# A minibinder against an Fe2OG dioxygenase domain-containing protein

The target, from a flowering plant (Magnoliopsida): MGGLSMDQSFVQAPEHRPKPTVSEATGIPVIDLTPLTGGGGGDVDALAAEVGEASRDWGFFVVVGHGVPAEAVARATAAQRAFFALPAERKAAARRSEAEPLGYYESEHTKNVRDWKEVFDLVPRDPPPPAAVADGELVFANKWPEDLPGFREALEEYAKAMEELAFRLLELIARSLNLRPDRLHGFFKDQTTFIRLNHYPPCPSPDLALGVGRHKDAGALTILSQDDVGGLDVRRRSDGEWVRVTPVPDSFIINVGDLIQVWSNDRYESAEHRVSVNSAKERFSMPYFFNPASYTMVEPVEELLSEENPARYNAYNWGDFFSTRKNSNFKKLAVENIQIAHFRKSIAA

The starting binder, 87 residues long: NQELKRIKIIMRLLEVIVEDGTDELNKLFKKLKKVFDRVEEKYKKSGDGDGGFDDDSEEFEELFDKFDKKFEKFLKDFNKKFGFDSE

Predicted structure:
């Protein structure tokens, strides 16, 4: 990474470069989950309404009072920092390969521009259930670093806590749509959920590059743990401006992905977001990508449809869609950049 | 190989998309799929192959590039008509 500030592979097109100032995100809700997690049969319907409003208006919200033990987050964060502090040769020992797609990688691309970051990918279950594997020739086994005692245990503890929170959030989403609380649970029986550890080094030219280029998340929900450095920008729907999410202590940032957009028949929309970098401070984040089983056919949930509100999407296979979105290769062809918009039904028929 | 598997995944997704597209795009896709099936069948039978460049692989690449250009135009026309963000 050092000395690569002039490498053109990192340089964003002029229209996508971050501006010197980005407005702070006023209006992205901070939602206190204590009514659900605090052990006191709180008003879950009111909480679901808050989650639904945030999902509709922003596709993003911050949760506090979430019940995840602070020490579990701290241990996972310490493990993350320890991994990225290893010498380059030791990180490379866990590098992913064509046959083994989990582990370390430093050359991720978004919309054909290299992201200013390095990553480590893992799955909550090791090995994953057979039905969770989309291709029998790929090995989805975690590449646990052998020289970091406690790393595996910390991340497994974190993954367990994240799964509990993910299902709670999924139930709130279902309630907000007037569905039974467990309506979407079945899609996750053989889930393709994964955790990404992100490290964004200081960037010599933060006005030219992004830690992650603009994108929408393909899956259902993302639960993001981050440090206090900041840099996550969300595109506000009302005016298309980039707004910065201010870090909140002991919180997670939640966003709705493409799957919730399709399942809800566009009642909720996934939001475009990106990560800015800076020249002074490194940043760490840890998204948990909550994804259904590979064999899931994604389509609007039947209960939400009527003659006046027909299905807006043709059904597509999640495993196939995810495969096209997970690859970081240069994608010069339109057919390699498939989005959920491409599955929208033609109403003019 | 991994490239063929990747293309096959893309082809499955495209089949869904083009079914609701224009007749021209759908016809071109069907032609592309027919050639792809021949390429895939040849690969399965040969294993090691003769290693040579053949007409089916060249035809597939030409049709794939042609399809991609028509697909890109279709998406731009579709998004413009209905006001969707194409990115």
């Amino acid at each position: 990474m050092g000395g690569l500030s002039m490498d053109q592979s990192f340089v964003q097109a002029p229209e996508h470069r971050p501006k010197p100032t980005v407005s702070e995100a006023t209006g992205i809700p901070v939602i206190d989950l204590t009514p659900l997690t605090g052990g006191g049969g709180g008003d879950v319907d009111a909480l679901a309404a808050e989650v639904g409003e945030a999902s509709r208006d922003w596709g993003f919200f911050v949760v506090v009072g979430h019940g995840v033990p602070a020490e579990a987050v701290a241990r996972a964060t310490a493990a993350q920092r320890a991994f990225f502090a290893l010498p380059a040769e030791r990180k490379a020992a866990a590098r992913r390969s064509e046959a083994e797609p989990l582990g370390y990688y430093e050359s991720e691309h978004t919309k054909n521009v290299r992201d200013w970051k390095e990553v480590f990918d893992l799955v909550p279950r090791d090995p994953p259930p057979p039905a969770a594997v989309a291709d029998g020739e790929l090995v989805f086994a975690n590449k646990w670093p052998e020289d970091l005692p406690g790393f595996r245990e910390a991340l497994e503890e974190y993954a367990k806590a994240m799964e509990e929170l993910a299902f709670r959030l999924l139930e709130l989403i279902a309630r907000s749509l007037n569905l039974r609380p467990d309506r979407l649970h079945g899609f996750f029986k053989d889930q393709t959920t994964f955790i990404r550890l992100n490290h964004y080094p200081p960037c010599p030219s933060p006005d030219l590059a992004l830690g992650v280029g603009r994108h929408k998340d393909a899956g259902a929900l993302t639960i993001l743990s981050q440090d206090d450095v900041g840099g996550l920008d969300v595109r506000r729907r009302s005016d298309g401006e980039w707004v910065r999410v201010t870090p909140v202590p002991d919180s997670f940032i939640i966003n709705v992905g493409d799957l919730i957009q399709v399942w809800s028949n566009d009642r909720y929309e996934s939001a475009e977001h990106r990560v800015s970098v800076n020249s002074a401070k490194e940043r760490f984040s840890m998204p948990y990508f909550f994804n259904p089983a590979s064999y899931t056919m994604v389509e609007p949930v039947e209960e939400l449809l009527s003659e006046e509100n027909p299905a807006r999407y043709n059904a597509y296979n999640w495993g196939d869609f995810f495969s096209t979105r997970k690859n970081s290769n240069f994608k010069k062809l339109a057919v390699e950049n498939i989005q959920i918009a491409h599955f929208r039904k033609s109403i003019a028929a | 190989n991994q490239e063929l598997k990747r293309i096959k995944i893309i082809m499955r997704l495209l089949e869904v998309i083009v079914e609701d597209g224009t007749d021209e795009l759908n016809k071109l896709f069907k032609k592309l799929k027919k050639v792809f099936d021949r390429v895939e069948e040849k690969y399965k039978k040969s294993g090691d192959g003769d290693g040579g460049f053949d007409d089916d692989s060249e035809e597939f690449e030409e049709l794939f590039d042609k399809f991609d250009k028509k697909f890109e135009k279709f998406l731009k026309d579709f998004n413009k008509k209905f006001g969707f963000d194409s990115e």

The site centered on a largely nonpolar stretch of the target, from Leu333 to Phe343, together with nearby Asp320 and Phe321. The binder met it with its first and third helices, while salt bridges reached outlying target residues such as Glu137 and Arg214. Every structure and binding outcome described here was computed, and none was measured.

## The two contacting helices

In round 1, with Arg12Lys, Leu13Val and Phe67Gln in place, the binder was predicted to bind far less well than the starting design. Its Arg12 had formed a salt bridge with target Asp320, Leu13 had nestled among Asp320, Phe321, Ile338 and Phe343, and Phe67 had covered Val335. The variant could not be placed reliably. Shortening one nonpolar side chain and making another polar may have undermined the core of the interface.

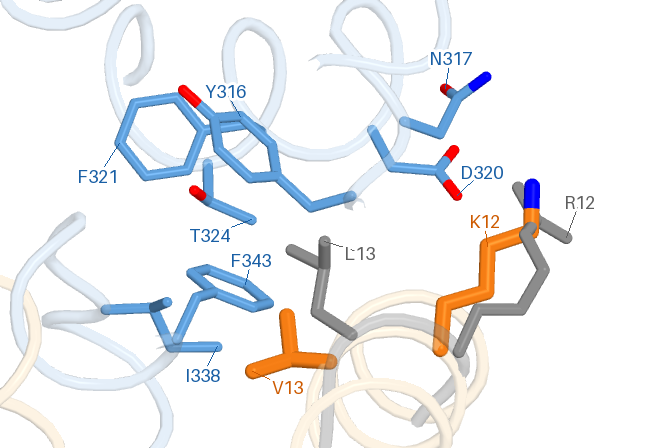
Leu13Val and Arg12Lys, overlaid on the earlier pose near target Asp320, Phe321, Ile338 and Phe343, with old side chains gray, new ones orange and target residues blue. Here and below, any dashes link polar atoms that lie close in one sampled model; the text counts only contacts that most of the models share.

Round 2 combined Arg6Lys, Ile17Val and Phe71Met, which greatly weakened the modelled association. Binder Lys6 lacked the arginine's salt bridge to target Glu336, Val17 kept Ile338 and Phe343 but lost His342, and Met71 kept Val335 but lost Ala334. Binder Phe78 and Asn79 picked up contacts, which apparently could not offset the thinner packing.

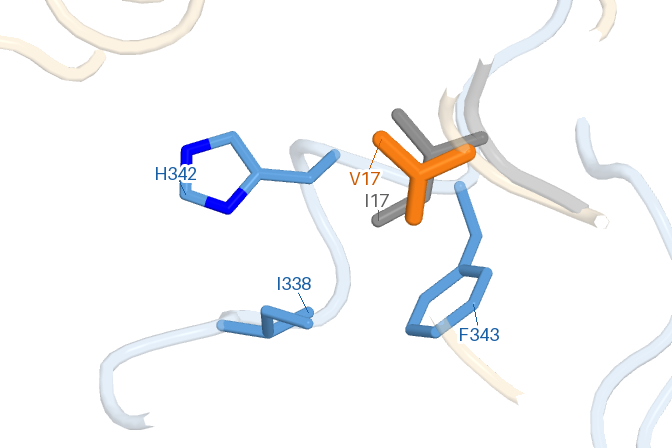
Ile17Val beside target Ile338, His342 and Phe343.

In round 3, Val16Phe, Asp20Ile and Leu75Gln together were a large predicted loss for binding, and no dependable pose emerged. Binder Val16 had touched target Phe343, Asp20 had hydrogen-bonded to the Ser346 backbone, and Leu75 had rested on His342. Isoleucine cannot make that side-chain bond, and phenylalanine may have crowded a space suited to valine.

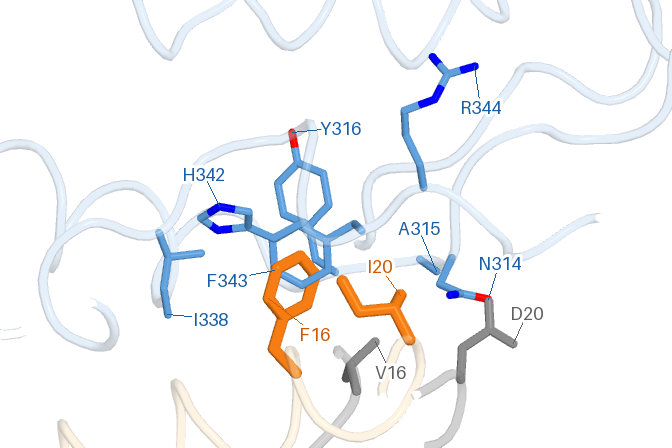
Val16Phe and Asp20Ile, overlaid on the earlier pose near target Asn314, Phe343 and Arg344.

Round 4 introduced Glu19Lys and Leu75Tyr, which likely made a tighter binder, and both were carried forward in the best design so far. Binder position 19 made no lasting target contact before or after. Tyr75, on the third helix, lay against target His342 as leucine had, while binder Phe71 now reached His342 too and Lys5 gained a salt bridge to Asp135. An aromatic ring plausibly suited the flat histidine, although the charge reversal at 19 may also have contributed.

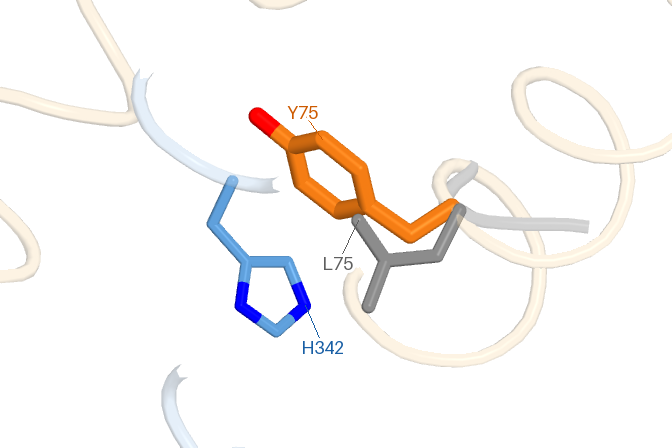
Leu75Tyr beside target His342.

## The surface from Leu333 to Phe343

With Ile17Met and Asp68Phe in round 5, the binder appeared in the model to fall far short of the best design so far. Its Met17 retained all three partners of the isoleucine. Asp68, on the third helix, had touched target Leu333, Ala334 and Val335 and hydrogen-bonded to the backbone of the latter two, whereas Phe68 merely touched Val335. A carboxylate can cap exposed backbone amides at the start of a helix, which a phenyl ring cannot do.

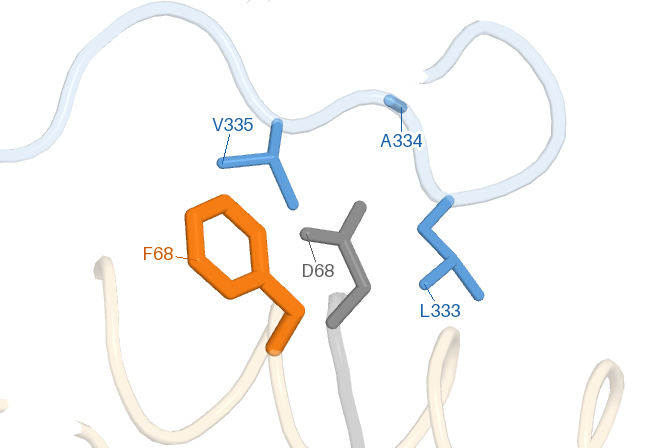
Asp68Phe beside target Leu333, Ala334 and Val335.

In round 6, Leu13Thr and Glu72Ile sharply weakened the computed association. Binder Ile72 touched target Ala334 just as glutamate had, but Thr13 kept only Phe343 of the leucine's four partners. Binder Ile10 and Ile17 also lost contacts, suggesting that the short, polar threonine left the first helix poorly seated.

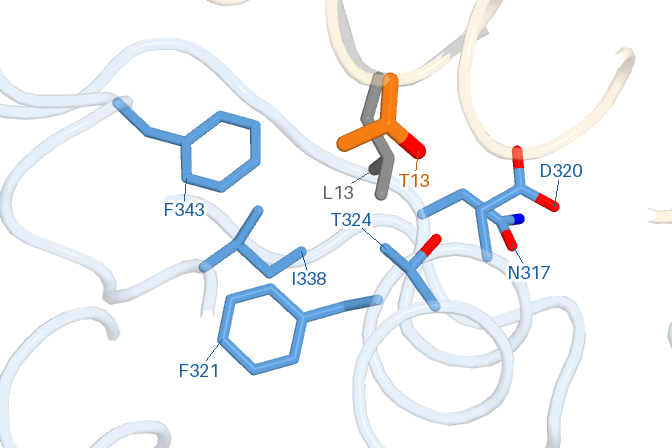
Leu13Thr among target Asp320, Phe321, Ile338 and Phe343.

Round 7 paired Gln2Arg with Asp68Phe, a predicted loss for binding. Binder Arg2, like the glutamine, touched target Glu98, and it added a hydrogen bond to that residue's backbone and contact with Ala99. Phe68 lay on Leu333 and Ala334, again without the backbone bonds, while binder Ile10 and Leu14 came away from Val335. The peripheral additions apparently did not make up for this central disruption.

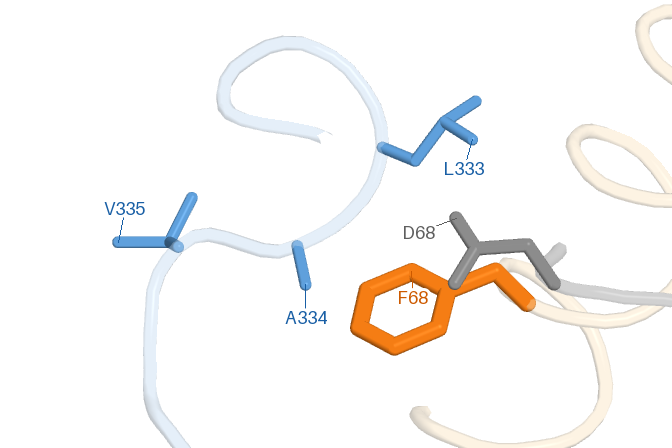
Asp68Phe next to target Leu333, Ala334 and Val335.

Arg6Leu and Leu13Glu, in round 8, likely made a far looser binder, for which no credible pose was found. Binder Arg6 had no persistent contact in the best design so far, so suspicion fell on position 13. Glutamate there would bring a negative charge into a mostly nonpolar pocket bordered by target Asp320.

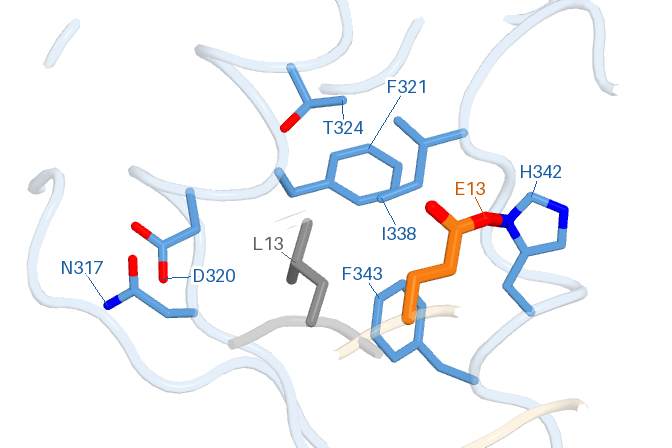
Leu13Glu among target Asp320, Phe321, Ile338 and Phe343.

With Ile17Leu, Asp68Asn and Phe82Leu in round 9, the binder was expected to underperform the best design so far by a wide margin. Its Leu17 lost target Ile338, Asn68 preserved the aspartate's contacts and backbone bonds, and Leu82 settled against Ile347, which phenylalanine had only grazed. Binder Lys5 lost both salt bridges. Altered shape at 17 or lost charge at 68 could have mattered, but the round did not separate them.

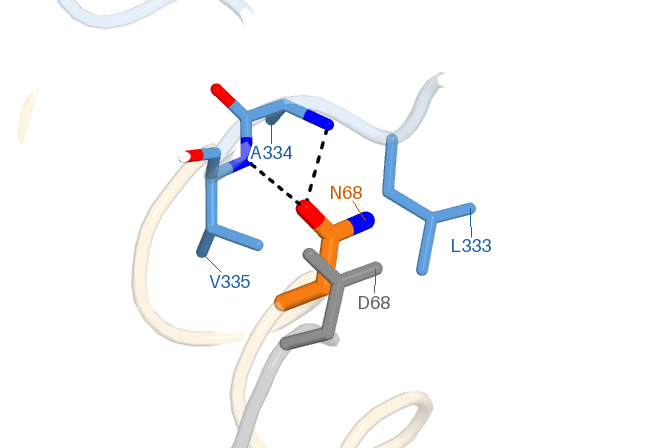
Asp68Asn beside target Leu333, Ala334 and Val335.

## The polar rim

In round 10, Lys70Glu and Glu87Asp left the predicted association essentially unaltered and were not kept. Binder position 70 stayed clear of the target, while the terminal residue 87 traded a salt bridge with target Arg214 for one with Lys111. This tail seemed adaptable in its choice of partner.

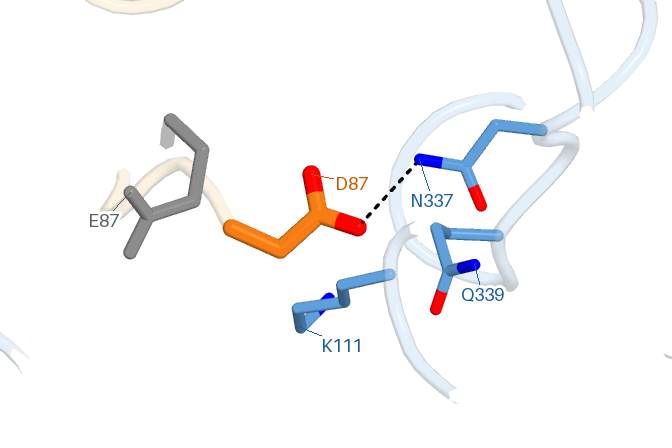
Glu87Asp near target Lys111, with the earlier binder overlaid on the new pose.

Round 11 brought Arg6Gly, Asp20Asn and Glu87Gln, together a computed loss for binding. In the binder loop, Asn20 exchanged the aspartate's hydrogen bonds to target Asn314 and Ser346 for one to the Arg344 backbone, and Gln87 lost the bridge to Arg214. Position 6 had no stable contact either way, though glycine tends to destabilize helices. Any of the three could have contributed.

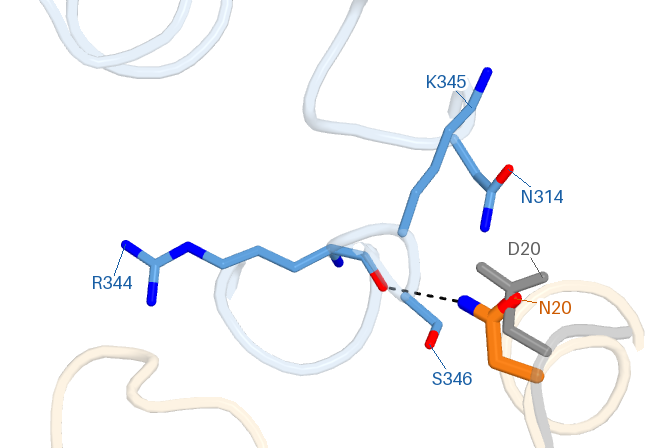
Asp20Asn near target Asn314, Arg344 and Ser346.

In round 12, Lys5Arg and Tyr75Ile likely made the binder neither tighter nor looser, and the pair was not retained. Binder Arg5 bridged only to target Glu137, where lysine had also reached Asp135, and Ile75 still touched His342. An aromatic ring at 75 therefore seemed dispensable, at least alongside Arg5.

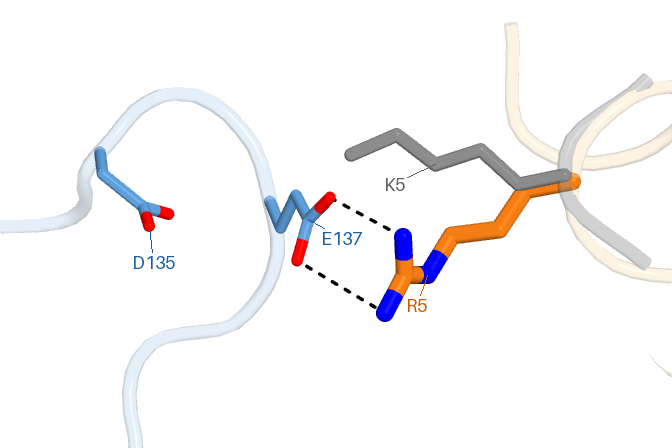
Lys5Arg beside target Asp135 and Glu137.

With Gln2Arg, Lys5Arg and Gly21Lys in round 13, the binder was predicted to outbind the best design so far, and all three were carried forward. On the first helix, Arg2 added a salt bridge to target Glu98, and Arg5 engaged both Asp135 and Glu137, as lysine had. In the following loop, Lys21 hydrogen-bonded to the Arg344 backbone, where glycine had made no regular contact. Binder Tyr75 also gained a bond to the His342 backbone. Positive charge plausibly complemented the acidic patch, but both arginines had appeared in earlier variants without a gain, and no substitution could be credited alone.

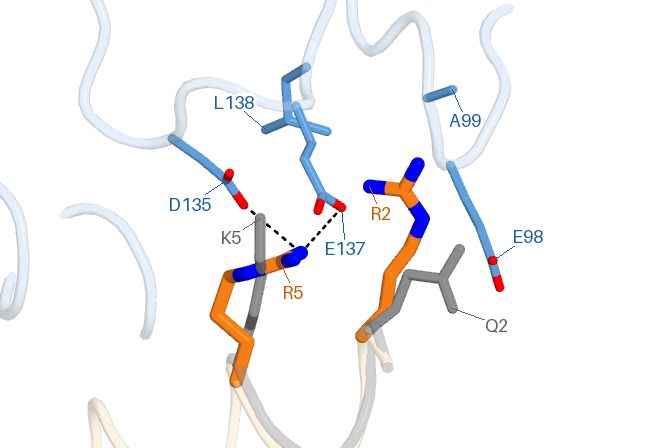
Lys5Arg and Gln2Arg near target Glu98, Asp135 and Glu137.

## The contacts at Phe343 and Val335

In round 14, Val16Ala and Asp68Phe greatly weakened the modelled association. Binder Ala16 still touched target Phe343 and gained a backbone hydrogen bond to Asn314. Phe68 touched Leu333 and Val335 but once more lacked the aspartate's hydrogen bonds, and binder Arg6 and Ile10 lost their contacts with Glu336. The recurring pattern pointed to position 68, although that substitution was never tried alone.

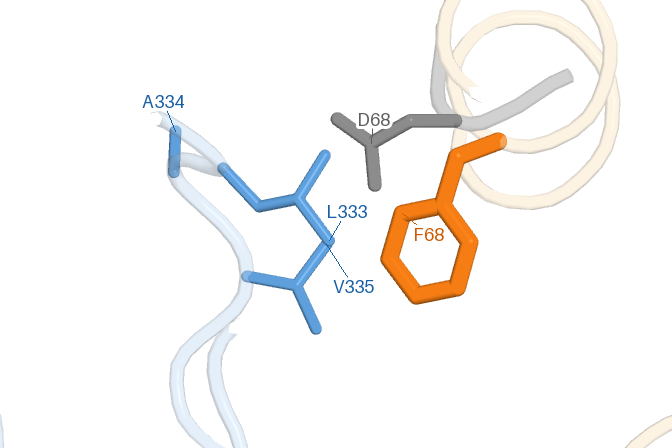
Asp68Phe against target Leu333, Ala334 and Val335.

## What the target asked of a binder

The best design overall came from round 13 and carried Gln2Arg, Lys5Arg, Glu19Lys, Gly21Lys and Leu75Tyr. It had a confidently modelled interface and was predicted to bind far better than the start.

Its sequence: NRELRRIKIIMRLLEVIVKDKTDELNKLFKKLKKVFDRVEEKYKKSGDGDGGFDDDSEEFEELFDKFDKKFEKFYKDFNKKFGFDSE

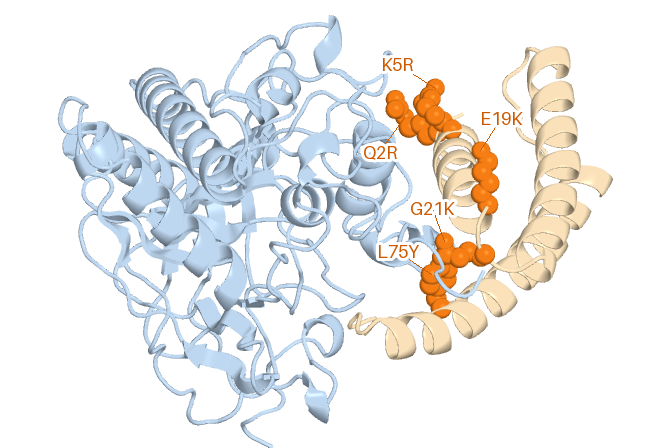
The final complex, with the target pale blue, the binder pale orange and side chains that differ from the start as orange spheres.

The predictions favored an intact nonpolar core: binder Leu13, Val16 and Ile17 on the surface around target Phe343, and Leu14, Phe64, Phe67 and Phe71 around Val335. They favored aspartate at binder positions 68 and 20 for hydrogen bonds to the target backbone, and tyrosine at 75 against His342, with isoleucine apparently tolerated. At the rim, the preferred design offered arginines at 2, 5, 6 and 12 to target carboxylates and Lys21 to the Arg344 backbone.

Variants with a shorter or polar residue at 13, a replacement for Ile17, or phenylalanine or asparagine at 68 all had weaker predicted binding. Because substitutions always came in groups, these are inferences, but they favor preserving the core and its backbone bonds while varying the edges.